# Mutations in a minibinder against a sigma factor

The target is a Sigma-70 family RNA polymerase sigma factor from Actinomycetes.

Target sequence: MTPTPRGAPPFDEIVRRHGATVLRVCRAVLGPGPDADDAWSETFLSALRVWPAPVDNVEAWLVRIAHRKAIDVIRGRERRAVPTAEPAPSEARPAVDPAADATDEVWAAVADLPERQRLAVAYHWFGGLPHTETAELTGSTPAAVRRAAADGLATLRRVLAVHPTSDDPGAAQSPSSRRTGAHP

Starting binder sequence: PTVKEQFHALKDYIVEKYSGDSFIVDNMRRLVAGVDNDDVETIEKAIVNLPDLSEKDFEAVFLLLVRFLGAE

Folding the sequences together gives this model.
């Protein structure tokens, strides 16, 4: 099946360009793990079926699809409440960066936010959607989204400030102690 | 270093690393200008246009943003 060549880039370039953004959104909404990976895959499979799409902003369009896939996952969790018949056996995992341990704290903190705050942070800060589009996806208003995102950031600040990146040695250069016994 | 100083260092790194992408460079500069002026609206406008950074770079920006804005 050959895509229509009308100035649209090939679809594998779309995945390369936007895959990271879509994964961040899925992880922020669903938490890190196989469900986020599955929503990512389903997003791009759905997009492929209609590509090339007549959209002005491809990334926003993909984030909208990701939202729908993530909601399907959430609704499936609530309806099925049953033993996991699908452990995460064959999910293709993206390459994991070992230096991303600090970012695991961020993802966990985002996942613990109340739903309104979590979705506002996910779609606006990670997905790049304007507050108006985020409001449409979440059934809210732009003002409420702006407030939820701000409240989410304030909560994240408090939670992450307890572990400000090992203040003592300060990878952040805390004026403090050095790694006097320096062993990386 | 202060959070503002860390933002400036991160901006210099991002501007160099993404020098071929004027959209990212311009928005990173706007972000830091907003930080310097405590102008949250400018910060919000700039950051919504930076999700195309690599995962590591975006997370670095977001962590500094959380430290800067969450102090309110």
């Amino acid at each position: 099946m050959t895509p229509t060549p009308r100035g649209a880039p090939p679809f594998d370039e779309i995945v390369r360009r936007h895959g990271a953004t879509v994964l961040r959104v899925c992880r922020a909404v669903l938490g890190p793990g196989p469900d986020a990976d599955d929503a990512w895959s389903e997003t791009f499979l759905s997009a492929l079926r209609v590509w090339p799409a007549p959209v002005d902003n491809v990334e926003a369009w993909l984030v909208r699809i990701a939202h729908r896939k993530a909601i399907d996952v959430i609704r499936g969790r609530e309806r099925r409440a049953v033993p996991t018949a699908e452990p995460a056996p064959s999910e293709a995992r993206p390459a994991v960066d070992p230096a991303a341990d600090a970012t695991d704290e961020v993802w966990a903190a985002v996942a613990d936010l109340p739903e309104r705050q979590r979705l506002a942070v996910a779609y606006h800060w990670f997905g790049g959607l304007p507050h108006t589009e985020t409001a449409e996806l979440t059934g809210s208003t732009p003002a409420a989204v702006r407030r939820a995102a701000a409240d989410g950031l304030a909560t994240l600040r408090r939670v992450l400030a307890v572990h400000p990146t090992s203040d003592d040695p300060g990878a952040a250069q805390s004026p403090s102690s050095r790694r006097t016994g320096a062993h990386p | 270093p202060t959070v503002k100083e860390q933002f400036h260092a991160l901006k210099d790194y991002i501007v160099e690393k993404y020098s071929g992408d004027s959209f990212i460079v311009d928005n990173m500069r706007r972000l830091v200008a907003g930080v310097d002026n405590d102008d949250v609206e400018t910060i919000e406008k700039a950051i919504v246009n930076l999700p195309d950074l690599s995962e590591k770079d975006f997370e670095a920006v977001f962590l500094l943003l959380v430290r800067f804005l969450g102090a309110e």

Nothing here comes from a binding experiment; every structure and every outcome is a computed prediction.

1. Would the Pro51Leu variant bind the target more weakly than the starting design, or more strongly? More weakly, the prediction says. The mutation replaces a rigid proline in a binder loop with a larger, more flexible hydrophobic residue. Neither version can be placed reliably on the target, so contacts cannot explain the result. The starting sequence remains the working design.

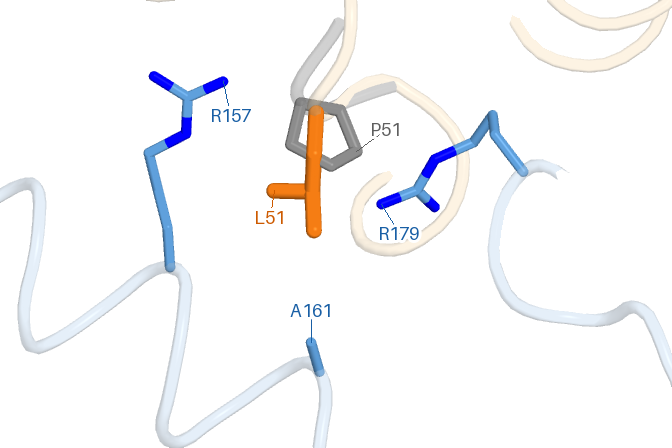
Pro51Leu near target Arg157, Ala161 and Arg179, with the old binder laid onto the new pose, the old side chain in gray, the new one in orange and target residues in blue. Throughout, dashed lines are the polar contacts of just the one model drawn; the text counts only contacts that most of the models share.

2. Does Glu44Arg make this a better binder? No, it is predicted to make a worse one. A negative side chain on the binder's third helix becomes a longer, positive one. With the binding arrangement uncertain before and after, we cannot tell whether charge or size is responsible. Glu44 stays.

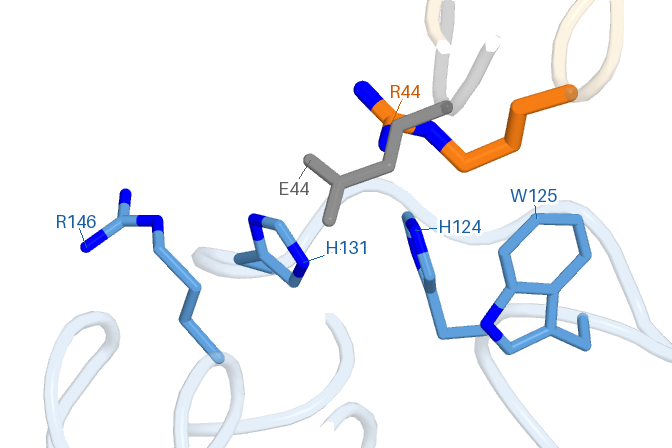
Glu44Arg, shown with target His124, Trp125, His131 and Arg146.

3. Does Phe62Asp leave the binder's affinity intact? No, predicted affinity drops. An aromatic ring on the binder's fourth helix gives way to a small, charged group. Losing hydrophobic surface is a plausible cost, though neither model is dependable enough to show which target residues are involved. The working design keeps Phe62.

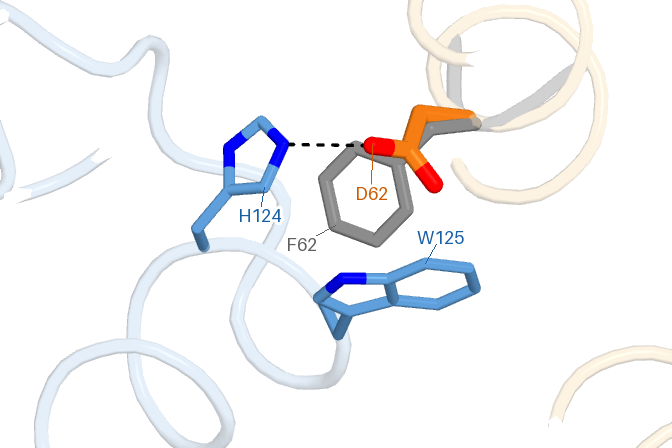
Phe62Asp beside target His124 and Trp125, with the old binder overlaid on the new pose.

4. Is the binder improved by Pro51Ala? It appears not; modelled binding worsens. Again there is no trustworthy picture of the interface. Since small alanine and bulky leucine both fall behind proline, the binder loop may benefit from the way proline restricts its backbone. Pro51 is retained.

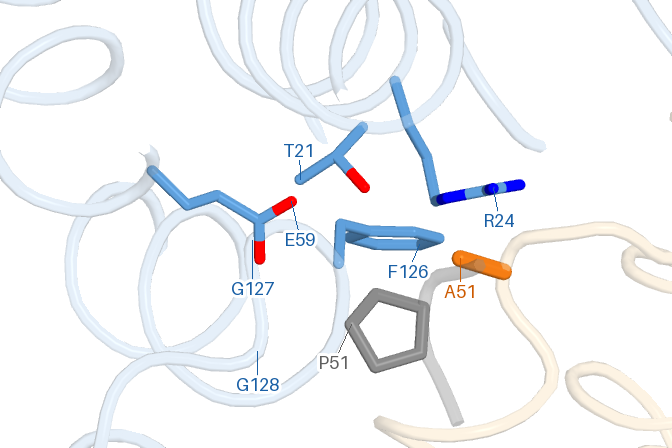
Pro51Ala, shown with target Thr21, Arg24, Glu59 and Phe126.

5. Plainly put, does Phe58Gln help or harm binding? It harms it, by prediction. This mutation exchanges a ring on the binder's fourth helix for a flexible polar amide. The ring may offer useful packing, but the binder's placement is unresolved with either residue. The working design is still the starting sequence.

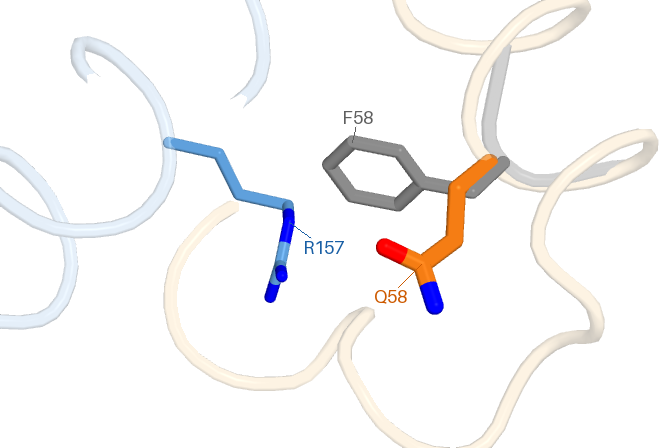
Phe58Gln near target Arg157, with the old binder superimposed on the new pose.

6. Would the Phe58Tyr variant bind more weakly than the working design, or more strongly? More strongly, according to the model. The binder now takes a well-defined position, with its Tyr58 resting against target Arg24 and Phe126. Tyrosine keeps the ring and adds a hydroxyl, which may suit a site that is partly aromatic and partly charged. No hydrogen bond from that hydroxyl is evident, so the advantage over phenylalanine is not fully explained. Tyr58 enters the working design.

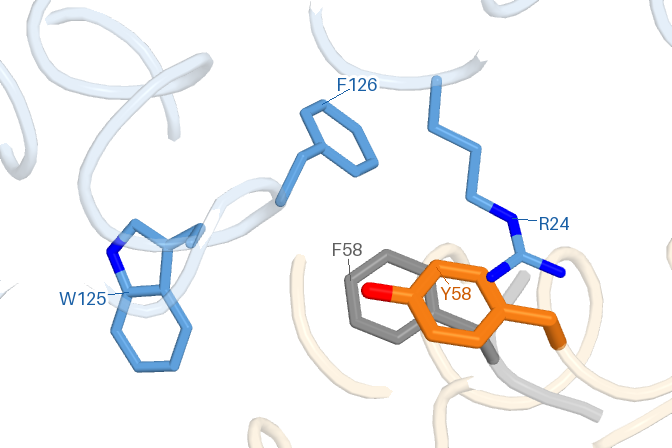
Phe58Tyr, shown with target Arg24, Trp125 and Phe126.

7. Does Asp52Glu make this a better binder? No, a worse one is predicted. Asp52, in a binder loop, forms a salt bridge with target Arg17. Glutamate still lies against that arginine, but the salt bridge is gone. Both side chains carry the same charge, so the extra methylene probably puts the carboxylate in a less useful place. Asp52 stays.

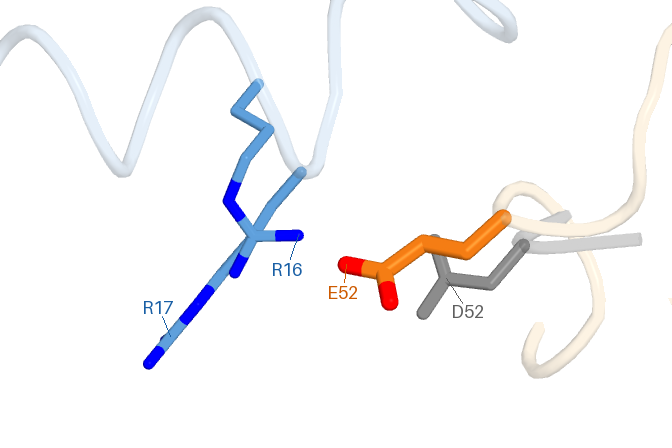
Asp52Glu beside target Arg16 and Arg17.

8. Does Phe62Met leave affinity intact? No, computed affinity falls sharply. From the fourth helix, binder Phe62 nestles against target Val106, Phe126 and Leu153, whereas the methionine variant has no reliable placement at all. Methionine is hydrophobic, yet like aspartate it fares worse than phenylalanine. This suggests that the patch needs the broad, rigid shape of the ring as well as its oiliness. Phe62 is kept.

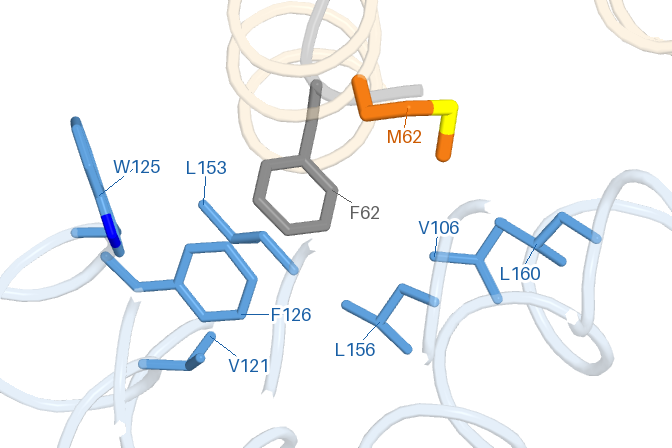
Phe62Met among target Val106, Trp125, Phe126, Leu153 and Leu156.

9. Is the binder improved by Arg67Asp? It appears so, and the predicted gain is large. Arg67, on the binder's fourth helix, has a backbone hydrogen bond with target Arg157. Aspartate preserves that bond and adds a salt bridge to the same arginine. Replacing a like charge with an opposite one is the likely benefit, although the binder also shifts on the target, which may contribute. Asp67 joins Tyr58 in the working design.

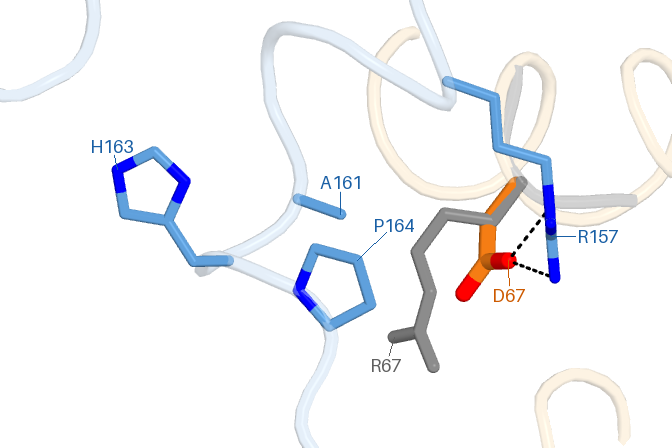
Arg67Asp, shown with target Arg157, Ala161, His163 and Pro164.

10. Does Gly70Tyr help binding, or harm it? It harms predicted binding badly. Gly70, near the end of the binder's fourth helix, only grazes target Leu153, Ala154 and Arg157. Tyrosine presses against these residues and target Ala150, and hydrogen bonds to the Ala150 backbone. Elsewhere, binder Leu53 gains a backbone hydrogen bond with target Arg24, and binder Leu65 meets target Trp125. However, binder Leu69 loses target Leu153, and binder Ala71 loses target Arg157. The bulky ring may disturb neighbouring packing that is worth more than what it adds. Gly70 stays.

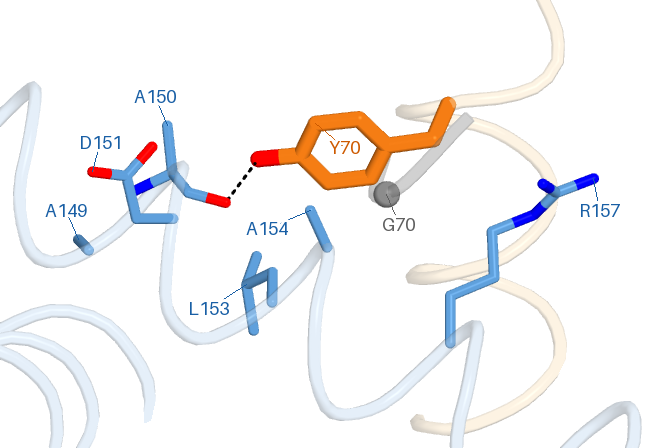
Gly70Tyr beside target Ala150, Leu153, Ala154 and Arg157.

11. Would the Gly70Ile variant bind more weakly than the working design, or more strongly? Far more weakly, in the prediction. Isoleucine makes fuller contact with target Leu153, Ala154 and Arg157 than glycine does, while binder Leu65 and Val66 pick up target Trp125 and Leu153, respectively. In exchange, binder Ile43 parts from target Trp125, binder Phe62 from target Val106, and binder Val66 from target Leu156. Taken with the tyrosine result, this suggests that bulk here upsets the fit along the helix. Glycine is retained.

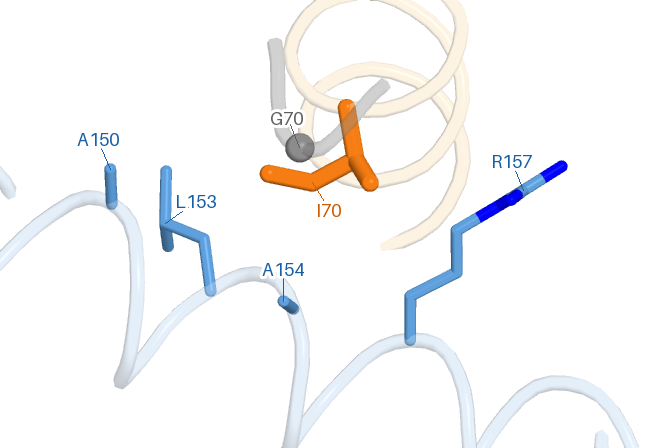
Gly70Ile with target Ala150, Leu153, Ala154 and Arg157, the old binder laid onto the new pose.

12. Does Glu59Val make this a better binder? Yes, the model says it does. Binder Glu59, on the fourth helix, touches target Thr103 and hydrogen bonds to it. Valine gives up the bond but packs against both Thr103 and target Val106, so a compact hydrophobic group seems to suit this spot. Binder Leu53 also gains a backbone hydrogen bond with target Arg24, and binder Glu55 a hydrogen bond with target Trp107, which may supply part of the benefit. Val59 is carried forward with Tyr58 and Asp67.

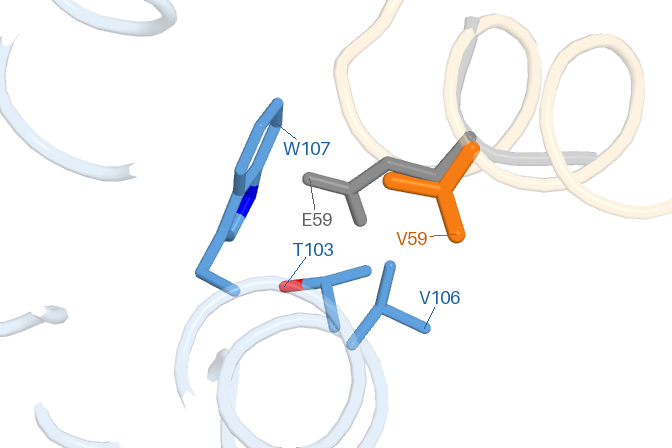
Glu59Val, shown with target Thr103, Val106 and Trp107.

13. Does Val48Asp leave affinity intact? No, predicted affinity drops steeply. Val48, on the binder's third helix, just brushes the target's own Glu59 and Gly128. Aspartate puts a negative charge close to that target glutamate, and the binder moves from its previous position. Repulsion is the likely cause, showing how a residue with little contact can still be constrained by its surroundings. Val48 stays.

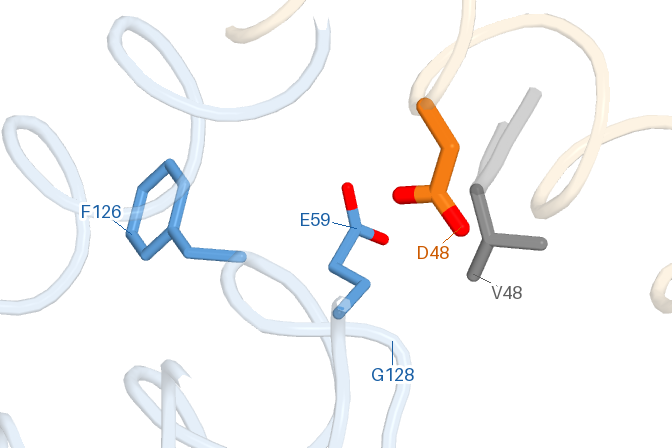
Val48Asp near target Glu59, Phe126 and Gly128.

14. Is the binder improved by Tyr58Asp? It appears not; computed binding becomes much worse. Binder Tyr58 lies against target Arg24 and Phe126, and with aspartate the model no longer settles on a convincing complex. An acid might seem a natural partner for the arginine, but this short side chain probably cannot replace the ring's packing surface. The working design keeps Tyr58.

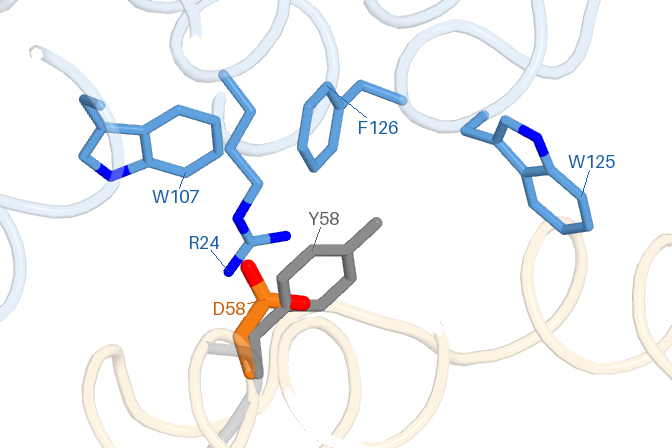
Tyr58Asp with target Arg24, Trp107, Trp125 and Phe126, the variant laid onto the earlier design's pose.

15. In plain terms, does Val66Met help or harm binding? It is predicted to do considerable harm. Val66, on the binder's fourth helix, sits against target Leu156 and Arg157. Methionine keeps both and reaches target Leu153, but the binder shifts. Binder Val48 and Leu65 gain packing against target Gly128 and Trp125, respectively, while binder Ile43 loses target Trp125, binder Phe62 loses target Val106, and binder Leu63 loses target Leu160. The longer side chain seems to lever the helix out of a better fit. Val66 is retained.

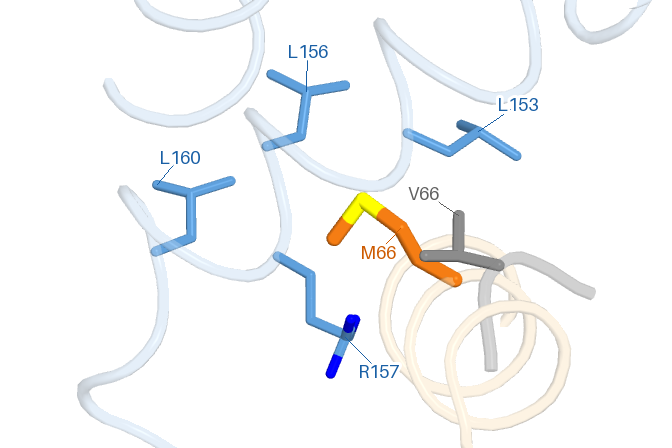
Val66Met among target Leu153, Leu156, Arg157 and Leu160.

16. Would the Leu63Ile variant bind more weakly than the working design, or more strongly? Probably neither; the predictions are roughly equal. Leu63, on the binder's fourth helix, contacts target Val106 and Leu160, and isoleucine keeps only Val106. Meanwhile binder Val59 reaches target Trp107 and binder Phe62 reaches target Val110, perhaps offsetting the loss. With no clear gain, the working design keeps leucine.

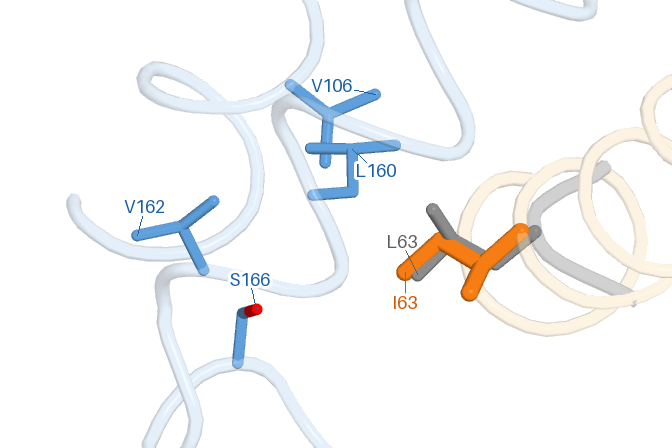
Leu63Ile, shown with target Val106, Leu160, Val162 and Ser166.

17. Does Tyr58Gln make this a better binder? No, a far worse one, by prediction. Without the tyrosine against target Arg24 and Phe126, the binder's position becomes uncertain. Glutamine can form hydrogen bonds and is uncharged, so the earlier loss with aspartate is unlikely to reflect charge alone. The missing ring is the more probable common cause. Tyr58 stays.

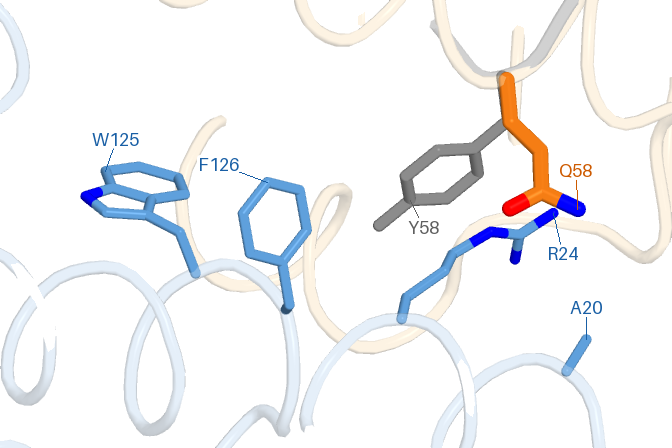
Tyr58Gln with target Ala20, Arg24, Trp125 and Phe126, the variant overlaid on the earlier design's pose.

18. Does Glu55Lys leave affinity intact? No, modelled affinity drops a long way. Glu55, on the binder's fourth helix, forms a salt bridge with target Arg27, hydrogen bonds to target Trp107 and rests against target Thr103. The lysine variant cannot be placed with confidence. Its positive charge would presumably repel the arginine, and it cannot accept a hydrogen bond from the tryptophan. Glu55 is kept.

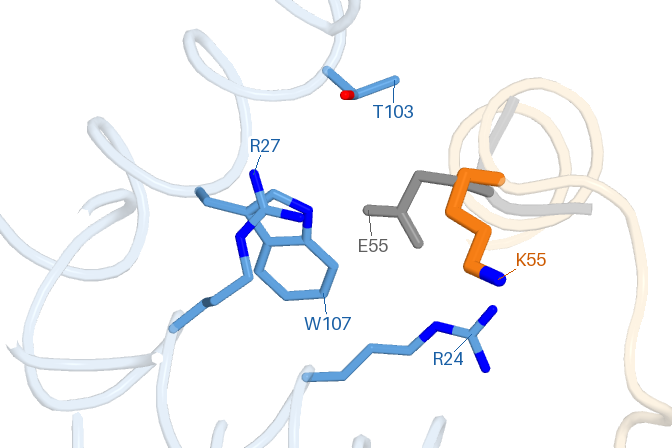
Glu55Lys with target Arg24, Arg27, Thr103 and Trp107, the variant superimposed on the earlier design's pose.

The best design in the series is variant 12, which combines Phe58Tyr, Glu59Val and Arg67Asp. It is predicted to bind far better than the starting design, and its interface is modelled with confidence.

Final binder sequence: PTVKEQFHALKDYIVEKYSGDSFIVDNMRRLVAGVDNDDVETIEKAIVNLPDLSEKDYVAVFLLLVDFLGAE

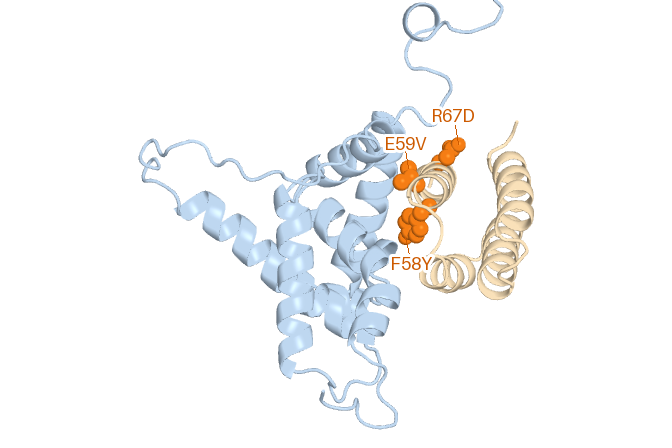
The whole final complex, with the target in pale blue, the binder in pale orange and the side chains that differ from the start as orange spheres.

What, then, does this target want from a binder? The predictions favor a closely fitted hydrophobic face on the binder's fourth helix. Tyrosine is preferred at 58, against target Arg24 and Phe126, and phenylalanine at 62, against target Val106, Phe126, Leu153 and Leu156. Compact valines suit 59 and 66, while 63 accepts leucine or isoleucine. Binder Ile43, Ile47 and Leu69 extend the packing around target Trp125, though no variant tests them.

Around that face, the predictions favor acidic binder residues opposite target arginines: Glu55 for Arg27 and Asp67 for Arg157. They also favor keeping binder Glu44, which hydrogen bonds to target His124 in the final model, and leaving Pro51 and Asp52 in the binder loop, whose backbone hydrogen bonds to target Arg24 at positions 51 and 53.

The predictions weigh against removing the rings at binder positions 58 and 62, reversing the charge at 44 or 55, and placing an acid at 48 beside target Glu59. They also favor keeping valine at 66 and glycine at 70, where larger side chains gain local contacts but give up packing elsewhere along the interface.